# Antibody swaps against a pyridine nucleotide-disulphide oxidoreductase

The target is a pyridine nucleotide-disulphide oxidoreductase from Bacillota, possibly a single domain of it: MLYPYTVFLDPPLSRVGLTTKEAKAQGYKIKEGTLPVNHMPRHKINNDVRGIFKVVIDEATHKILGATLYGMQSEELINIIKLAIDQDLDYTILRDSIYTHPTMIESFNDLFNI

The starting antibody Fv, numbered sequentially along each chain: VH: QVQLQESGPGLVKPSETLSLTCTVSGFSLTDFFWHWVRQAPGKGLEWLGVIFVFGDEDYNTPFTSRLTISVDTSKNQFSLKLSSVTAADTAVYYCARFSFDESDHWGQGTLVTVSS VL: EIVLTQSPDFQSVTPKEKVTITCRASQSVDGYLHWYQQKPDQSPKLLIKHSSTKESGIPSRFSGSGSGTDFTLTINSLEAEDAATYYCQQIIGLLWTFGQGTKLEIK

Computed backbone of the complex, before any changes:
Amino acid sequence: MLYPYTVFLDPPLSRVGLTTKEAKAQGYKIKEGTLPVNHMPRHKINNDVRGIFKVVIDEATHKILGATLYGMQSEELINIIKLAIDQDLDYTILRDSIYTHPTMIESFNDLFNI
Amino acid sequence: QVQLQESGPGLVKPSETLSLTCTVSGFSLTDFFWHWVRQAPGKGLEWLGVIFVFGDEDYNTPFTSRLTISVDTSKNQFSLKLSSVTAADTAVYYCARFSFDESDHWGQGTLVTVSS
Amino acid sequence: EIVLTQSPDFQSVTPKEKVTITCRASQSVDGYLHWYQQKPDQSPKLLIKHSSTKESGIPSRFSGSGSGTDFTLTINSLEAEDAATYYCQQIIGLLWTFGQGTKLEIK
């Protein structure tokens, strides 16, 4: 049972699933996506580019094992990743989805471009 | 009152693993980011990596294959292991606490010499 | 990936003169840049946070300015105790970088 959560720092930090360290300890071979928030168009427009997003993927199955989102609106964005994990989605669905522009979630195209 | 203190061996042989621990007192490790920074003698500050209490870490690119940062919340400590060291890894090593909301705190630093 | 380049690397200065140190970022860090002072055998000491906000207890002769990519630390009337190495640091993300440092010495 996965529980997404947010630590309400400024900016907030939101997590779900396994960290890189936890995934490796459980024997997964992983892929990581990492994207600094100052590379994200909507965060630039909103003038708050603090933070970094990170995702952990099972290399063999393409399933999302976990995510850490540190940045503005992460408390909302983490729920989409949690839903993707619950539905056993291939991470490429989030990589290749069409999102509204300019929005914070559209940076998932880049975050999952591993 | 926040205090950070680095500890570990001051001398490490080449090719071995450098291990340091930062002991934090005055508050728990939650709500902050914990960094390691080093400074070779006569050189500038070099960021090594960061960890948060939930075990997610990031490393400066040159160190991704040799560096591990970990947390032990029961001891209120976070640690650094740097494998396969050479004389180039001789430096003063600092631990540091970060958040956007509060002032940074740094340890006093500990010199680690890599020598036969 | 953000590189910070300081200028000058070294400056020998006379007391009471104005000193200006610059820090240029390879990409915008908005206002998320700190300035540190480090004396020999000491930890770095935070002087200026967020480009222009002085840390508590820092003398009024120190000031910081800039945003985006170009930042300046100014010491308006240098005192002998200000001889030290100064570093800029970007804090826009968790992946910190520091400038290479600027060493000030007294003539």

All structures and outcomes here are computed predictions, not laboratory measurements.

## The CDR3 loops and heavy-chain CDR2

Mutant 1. What happens when the starting design takes heavy-chain F100D and light-chain L95P?

Result: A predicted loss, so the starting design remains the current lead. Heavy-chain Phe100 rests against target Pro11, Arg50 and Tyr70, and light-chain Leu95 against target Ile52. The mutant cannot be placed reliably on the target, leaving its contacts unknown. Aspartate replaces a ring with a charge, and proline restricts the backbone, but their effects cannot be separated here.

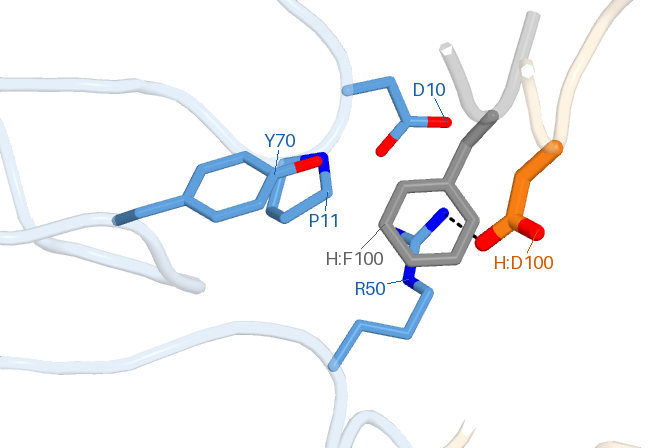
Heavy-chain F100D is shown with the old side chain in gray, the new one in orange, and target Asp10, Pro11, Arg50 and Tyr70 in blue. Only one of the repeated predictions is pictured each time, with dashes for its possible hydrogen bonds; the text follows the consensus of the predictions, so the two can differ.

Mutant 2. How do heavy-chain F54G and D58E fare together?

Result: The predicted effect is positive, and both swaps are kept. Heavy-chain Phe54 lies against target Tyr5 and Val7, whereas glycine makes backbone hydrogen bonds with target Tyr5 and Arg15. Its flexibility may let the loop settle closer. Heavy-chain Glu58 keeps the aspartate's salt bridge to target Lys54, and its longer side chain also packs against that lysine. Either swap could account for the gain.

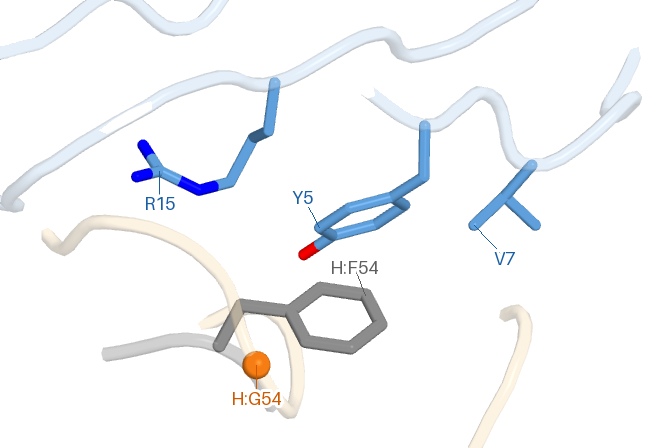
Heavy-chain F54G is shown beside target Tyr5, Val7 and Arg15.

Mutant 3. What follows from heavy-chain G55F and F98L?

Result: This pair gives a predicted loss and is dropped. Heavy-chain Gly55 only grazes target Arg15 and Thr19, while phenylalanine lies against target Leu13, Arg15 and Thr68. Nearby, heavy-chain Asp56 stops packing against target Lys54, and the loop gains polar contacts with target Lys21. Heavy-chain position 98 has no lasting target contact with either side chain. The added ring may displace its loop, or Leu98 may alter the antibody's internal packing. New contacts alone do not guarantee a gain.

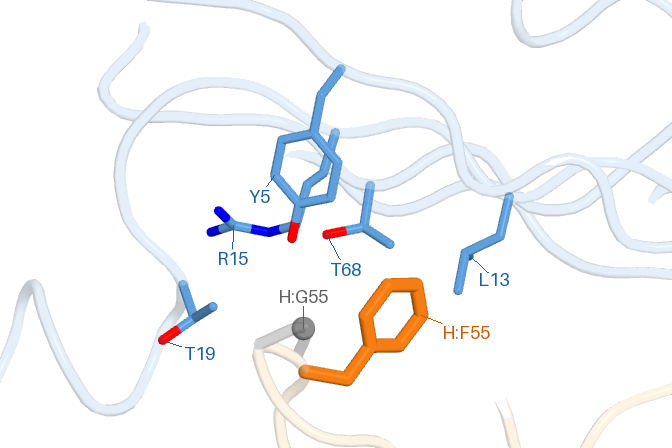
Heavy-chain G55F is shown among target Leu13, Arg15, Thr19 and Thr68.

Mutant 4. What is the effect of light-chain I92S with L94W?

Result: The predicted effect is negative, and the current lead stands. Light-chain Ile92 touches target Asn38 and Val49 and shares a backbone hydrogen bond with target Gly51. Light-chain Leu94 sits against target Ile52 and Tyr70. No trustworthy arrangement emerges for the mutant complex. Serine may offer too little nonpolar surface, or tryptophan may be too bulky for its site.

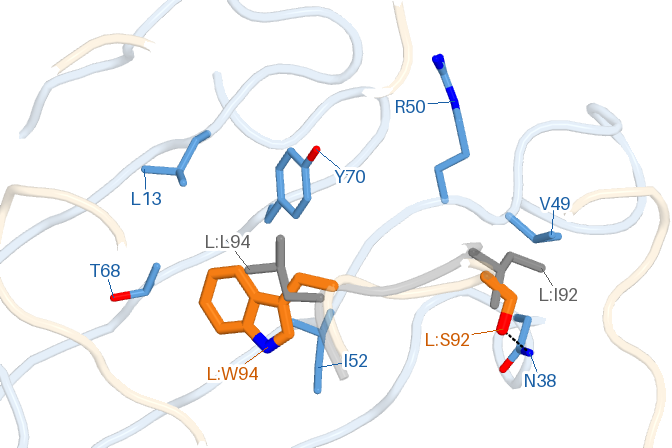
Light-chain I92S and L94W are shown with target Asn38, Val49, Ile52 and Tyr70.

## Heavy-chain CDR2 and its neighbours

Mutant 5. What does heavy-chain V53I do on its own?

Result: It brings a predicted gain and joins the current lead. Heavy-chain Val53 has no persistent target contact, but isoleucine, one carbon larger, reaches target Leu9. Heavy-chain Phe52 also shifts from target Leu13 to Ile52. Heavy-chain Glu57 gains a salt bridge to target Lys21, while its neighbour Asp56 loses a hydrogen bond to the backbone of target Thr20. The benefit plausibly comes from extra nonpolar reach and a resettled loop.

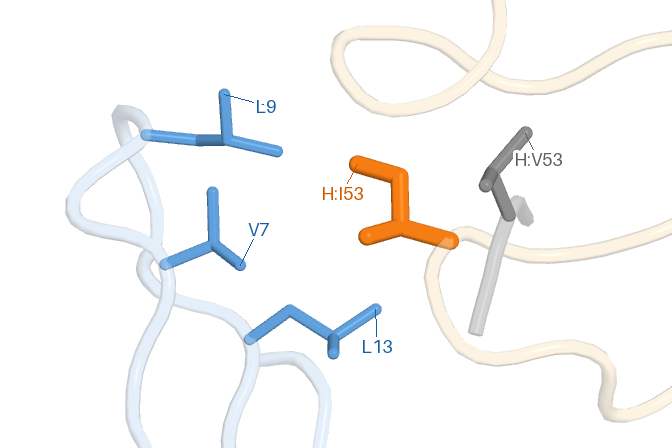
Heavy-chain V53I is shown near target Val7, Leu9 and Leu13.

Mutant 6. How does the design respond to heavy-chain E58F and light-chain G93T?

Result: With a predicted gain, and both swaps carry forward. Heavy-chain position 58 gives up its salt bridge to target Lys54, and the new ring lies against both that lysine and target Ile52. Lysine has a long hydrocarbon stem, so a nonpolar partner can suit it. Light-chain Gly93 brushes target Gly51 and Ile52, and threonine only brushes target Pro36, Asn38 and Gly51. Other contacts shift too, with heavy-chain Ile53 leaving target Leu9. The ring is a plausible contributor, but neither swap is tested alone.

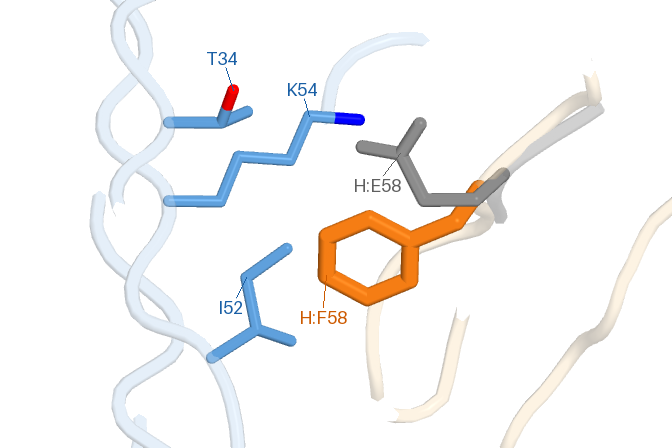
Heavy-chain E58F is shown with target Thr34, Ile52 and Lys54.

## In and around the CDR3 loops

Mutant 7. What comes of heavy-chain F100S?

Result: A predicted loss, so the phenylalanine stays. Serine forms a hydrogen bond to the backbone of target Asp10 but gives up the ring's contacts with target Pro11, Arg50 and Tyr70. In this version of the antibody, the new bond apparently does not repay the lost packing.

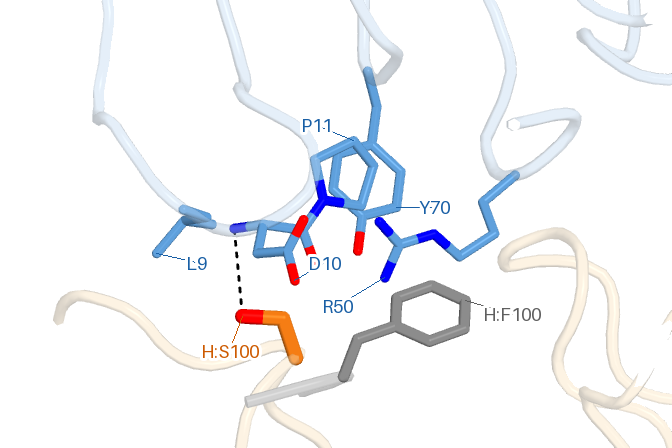
Heavy-chain F100S is shown beside target Asp10, Pro11, Arg50 and Tyr70.

Mutant 8. Where do heavy-chain F58H and light-chain L94D take the design?

Result: The predicted effect is strongly negative, and neither swap is kept. In the current lead, heavy-chain Phe58 covers target Ile52 and Lys54, and light-chain Leu94 covers target Ile52 and Tyr70. The mutant's position on the target is too uncertain to read contacts from. Both swaps make the partners of target Ile52 more polar, and burying an aspartate there could be especially costly.

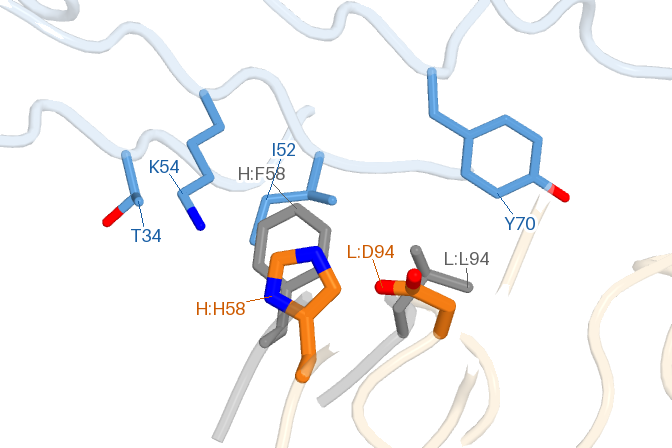
Heavy-chain F58H and light-chain L94D are shown with target Ile52, Lys54 and Tyr70.

Mutant 9. How does light-chain I92V compare with the current lead?

Result: The swap yields a predicted gain and is adopted. Valine keeps the contact with target Val49 and the backbone hydrogen bond with target Gly51, while the packing against target Asn38 disappears. A shorter branched side chain may fit more comfortably, though the contacts alone do not explain the gain.

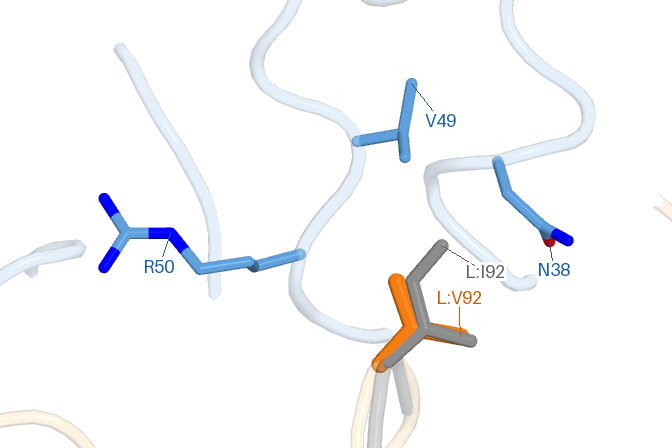
Light-chain I92V is shown near target Asn38, Val49 and Arg50.

Mutant 10. What happens with heavy-chain F98Q and light-chain W96Y?

Result: A large predicted loss leaves the current lead unchanged. Neither position touches the target consistently, before or after. Elsewhere, heavy-chain Phe52 loses target Val7 and Leu9, and light-chain Gln27 loses its hydrogen bond to target Asn38, although light-chain Tyr32 gains one to target Arg50. The effect seems indirect: the original aromatic residues may support the loops that meet the target.

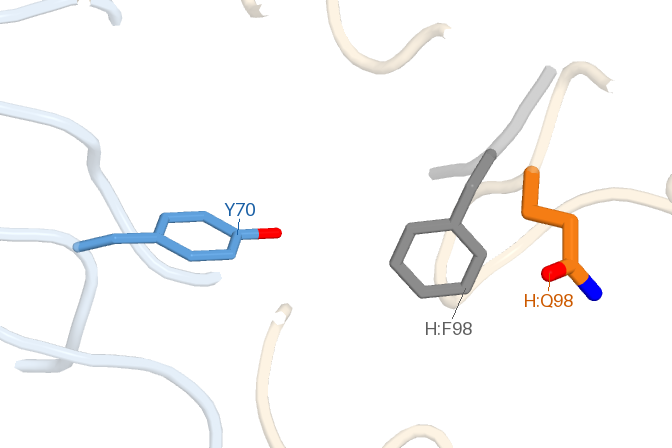
Heavy-chain F98Q is shown with target Tyr70.

Mutant 11. What if heavy-chain F98Q is paired with light-chain L95P?

Result: The predicted loss is large, and the pair is discarded. Heavy-chain position 98 still lacks a stable target contact, and light-chain Pro95 loses the leucine's hold on target Ile52. Heavy-chain Phe52 trades target Val7 and Leu9 for Tyr70, among other shifts in its loop. Every mutant replacing heavy-chain Phe98 or light-chain Leu95 so far fares worse, which suggests that they matter, although neither is changed alone.

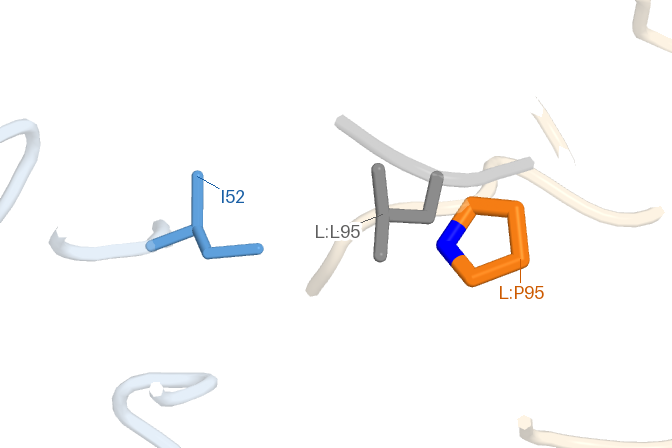
Light-chain L95P is shown beside target Ile52.

## Light-chain CDR1 and the heavy-chain loops

Mutant 12. What do heavy-chain F52L and light-chain D30N do together?

Result: Their predicted effect is positive, making this mutant the current lead. Heavy-chain Phe52 packs against target Val7, Leu9 and Leu13, whereas leucine only skims target Leu13 and Thr68. Heavy-chain Gly54 loses its backbone hydrogen bonds to target Tyr5 and Arg15. In exchange, heavy-chain Ile53 reaches target Val7, and heavy-chain Asp56 gains a salt bridge to target Arg15 and a hydrogen bond to target Thr68.

Light-chain Asn30 keeps the aspartate's contact with target Val49 and adds a hydrogen bond to target Asn47, perhaps because an amide can donate as well as accept. The gain could come from either chain.

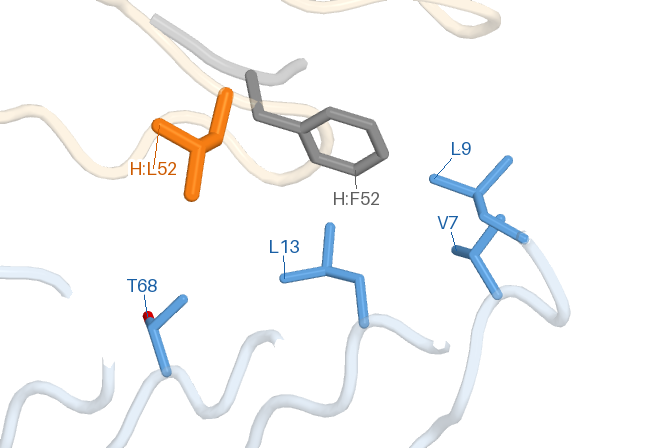
Heavy-chain F52L is shown among target Val7, Leu9, Leu13 and Thr68.

Mutant 13. What does heavy-chain F100D do by itself?

Result: The prediction is essentially unchanged, and the current lead keeps its phenylalanine. Aspartate loses the packing against target Pro11, Arg50 and Tyr70 and forms nothing lasting in return, so the contacts do not explain the tie. The ring appears dispensable here, despite the earlier loss with serine in a different background. This also casts suspicion on light-chain L95P in mutant 1, without proving it responsible.

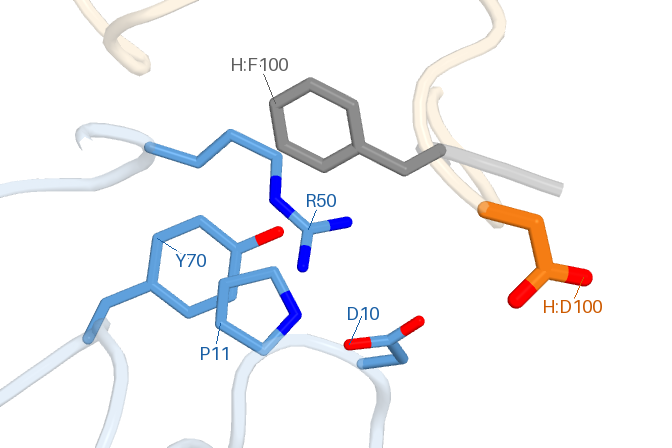
Heavy-chain F100D is shown near target Asp10, Pro11, Arg50 and Tyr70.

Mutant 14. How do heavy-chain F58W and light-chain N30Y fare?

Result: They produce a predicted loss and are set aside. Heavy-chain Trp58 keeps the contacts with target Ile52 and Lys54 and adds target Thr68. Light-chain Tyr30 lies against target Asn47 and Val49 but lacks the asparagine's hydrogen bond. Heavy-chain Phe33 also loses target Leu13, and heavy-chain Ile53 loses target Val7. The missing bond, or crowding by the larger rings, may be to blame.

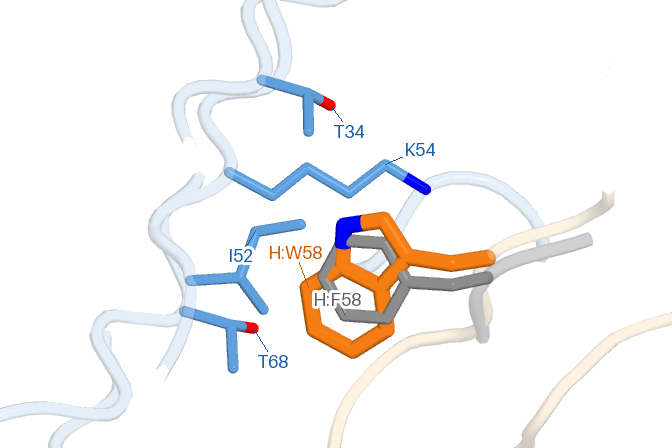
Heavy-chain F58W is shown with target Thr34, Ile52, Lys54 and Thr68.

Mutant 15. What is the effect of light-chain Y32W?

Result: The predicted effect is about neutral, and the swap is not adopted. Both rings rest against target Arg50, as aromatic faces often do with arginine. Light-chain Leu94 loses its contact with target Ile52, and the larger ring offers no evident net advantage.

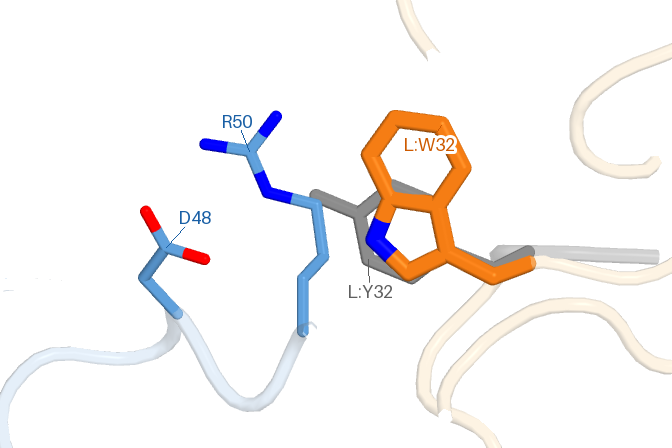
Light-chain Y32W is shown beside target Asp48 and Arg50.

## The whole interface

The best design overall is mutant 12, a large predicted gain over the start, with a confidently modelled interface. It carries heavy-chain F52L, V53I, F54G and D58F (by way of glutamate), plus light-chain D30N, I92V and G93T.

Its sequence: VH: QVQLQESGPGLVKPSETLSLTCTVSGFSLTDFFWHWVRQAPGKGLEWLGVILIGGDEFYNTPFTSRLTISVDTSKNQFSLKLSSVTAADTAVYYCARFSFDESDHWGQGTLVTVSS VL: EIVLTQSPDFQSVTPKEKVTITCRASQSVNGYLHWYQQKPDQSPKLLIKHSSTKESGIPSRFSGSGSGTDFTLTINSLEAEDAATYYCQQIVTLLWTFGQGTKLEIK

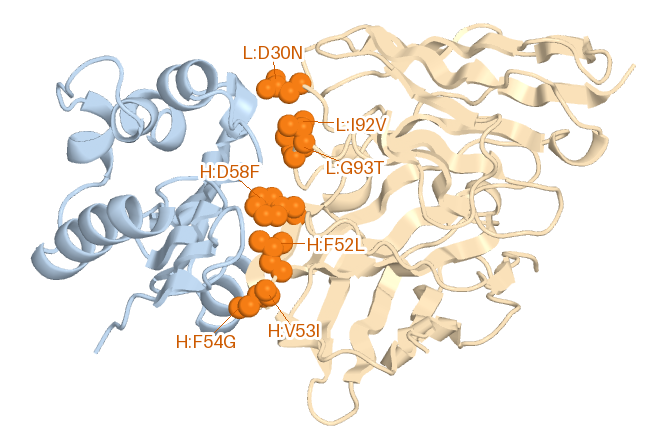
The final complex is shown with the target in pale blue, the antibody in pale orange, and side chains that differ from the start as orange spheres.

The predictions favor nonpolar side chains over the target's strands. Heavy-chain Phe58 and light-chain Leu94 and Leu95 gather around target Ile52. Heavy-chain Phe33 covers target Leu9, Leu13 and Tyr70, while heavy-chain Ile53 meets target Val7 and Leu13. On a neighbouring target loop, light-chain Val92 meets target Val49 and Gly51. Heavy-chain Ile53 and light-chain Val92 have the clearest support, since each brings a gain alone.

Around this patch, the favored design uses matched polar groups. Heavy-chain Asp56 and Glu57 offer acids to target Arg15, Lys54 and Lys21. Light-chain Gln27 and Asn30 offer amides to target Asn38, His39 and Asn47. Either tyrosine or tryptophan serves at light-chain position 32, against target Arg50. At heavy-chain position 100, phenylalanine does better than serine but ties with aspartate in a later background.

On the weaker evidence of paired swaps, the predictions favor leucine at heavy-chain position 52, glycine at 54 and 55, and keeping heavy-chain Phe98 and light-chain Trp96 despite their lack of steady target contact. They disfavor polar or oversized replacements for heavy-chain Phe58 and light-chain Leu94, as well as light-chain tyrosine at 30, serine at 92 and proline at 95.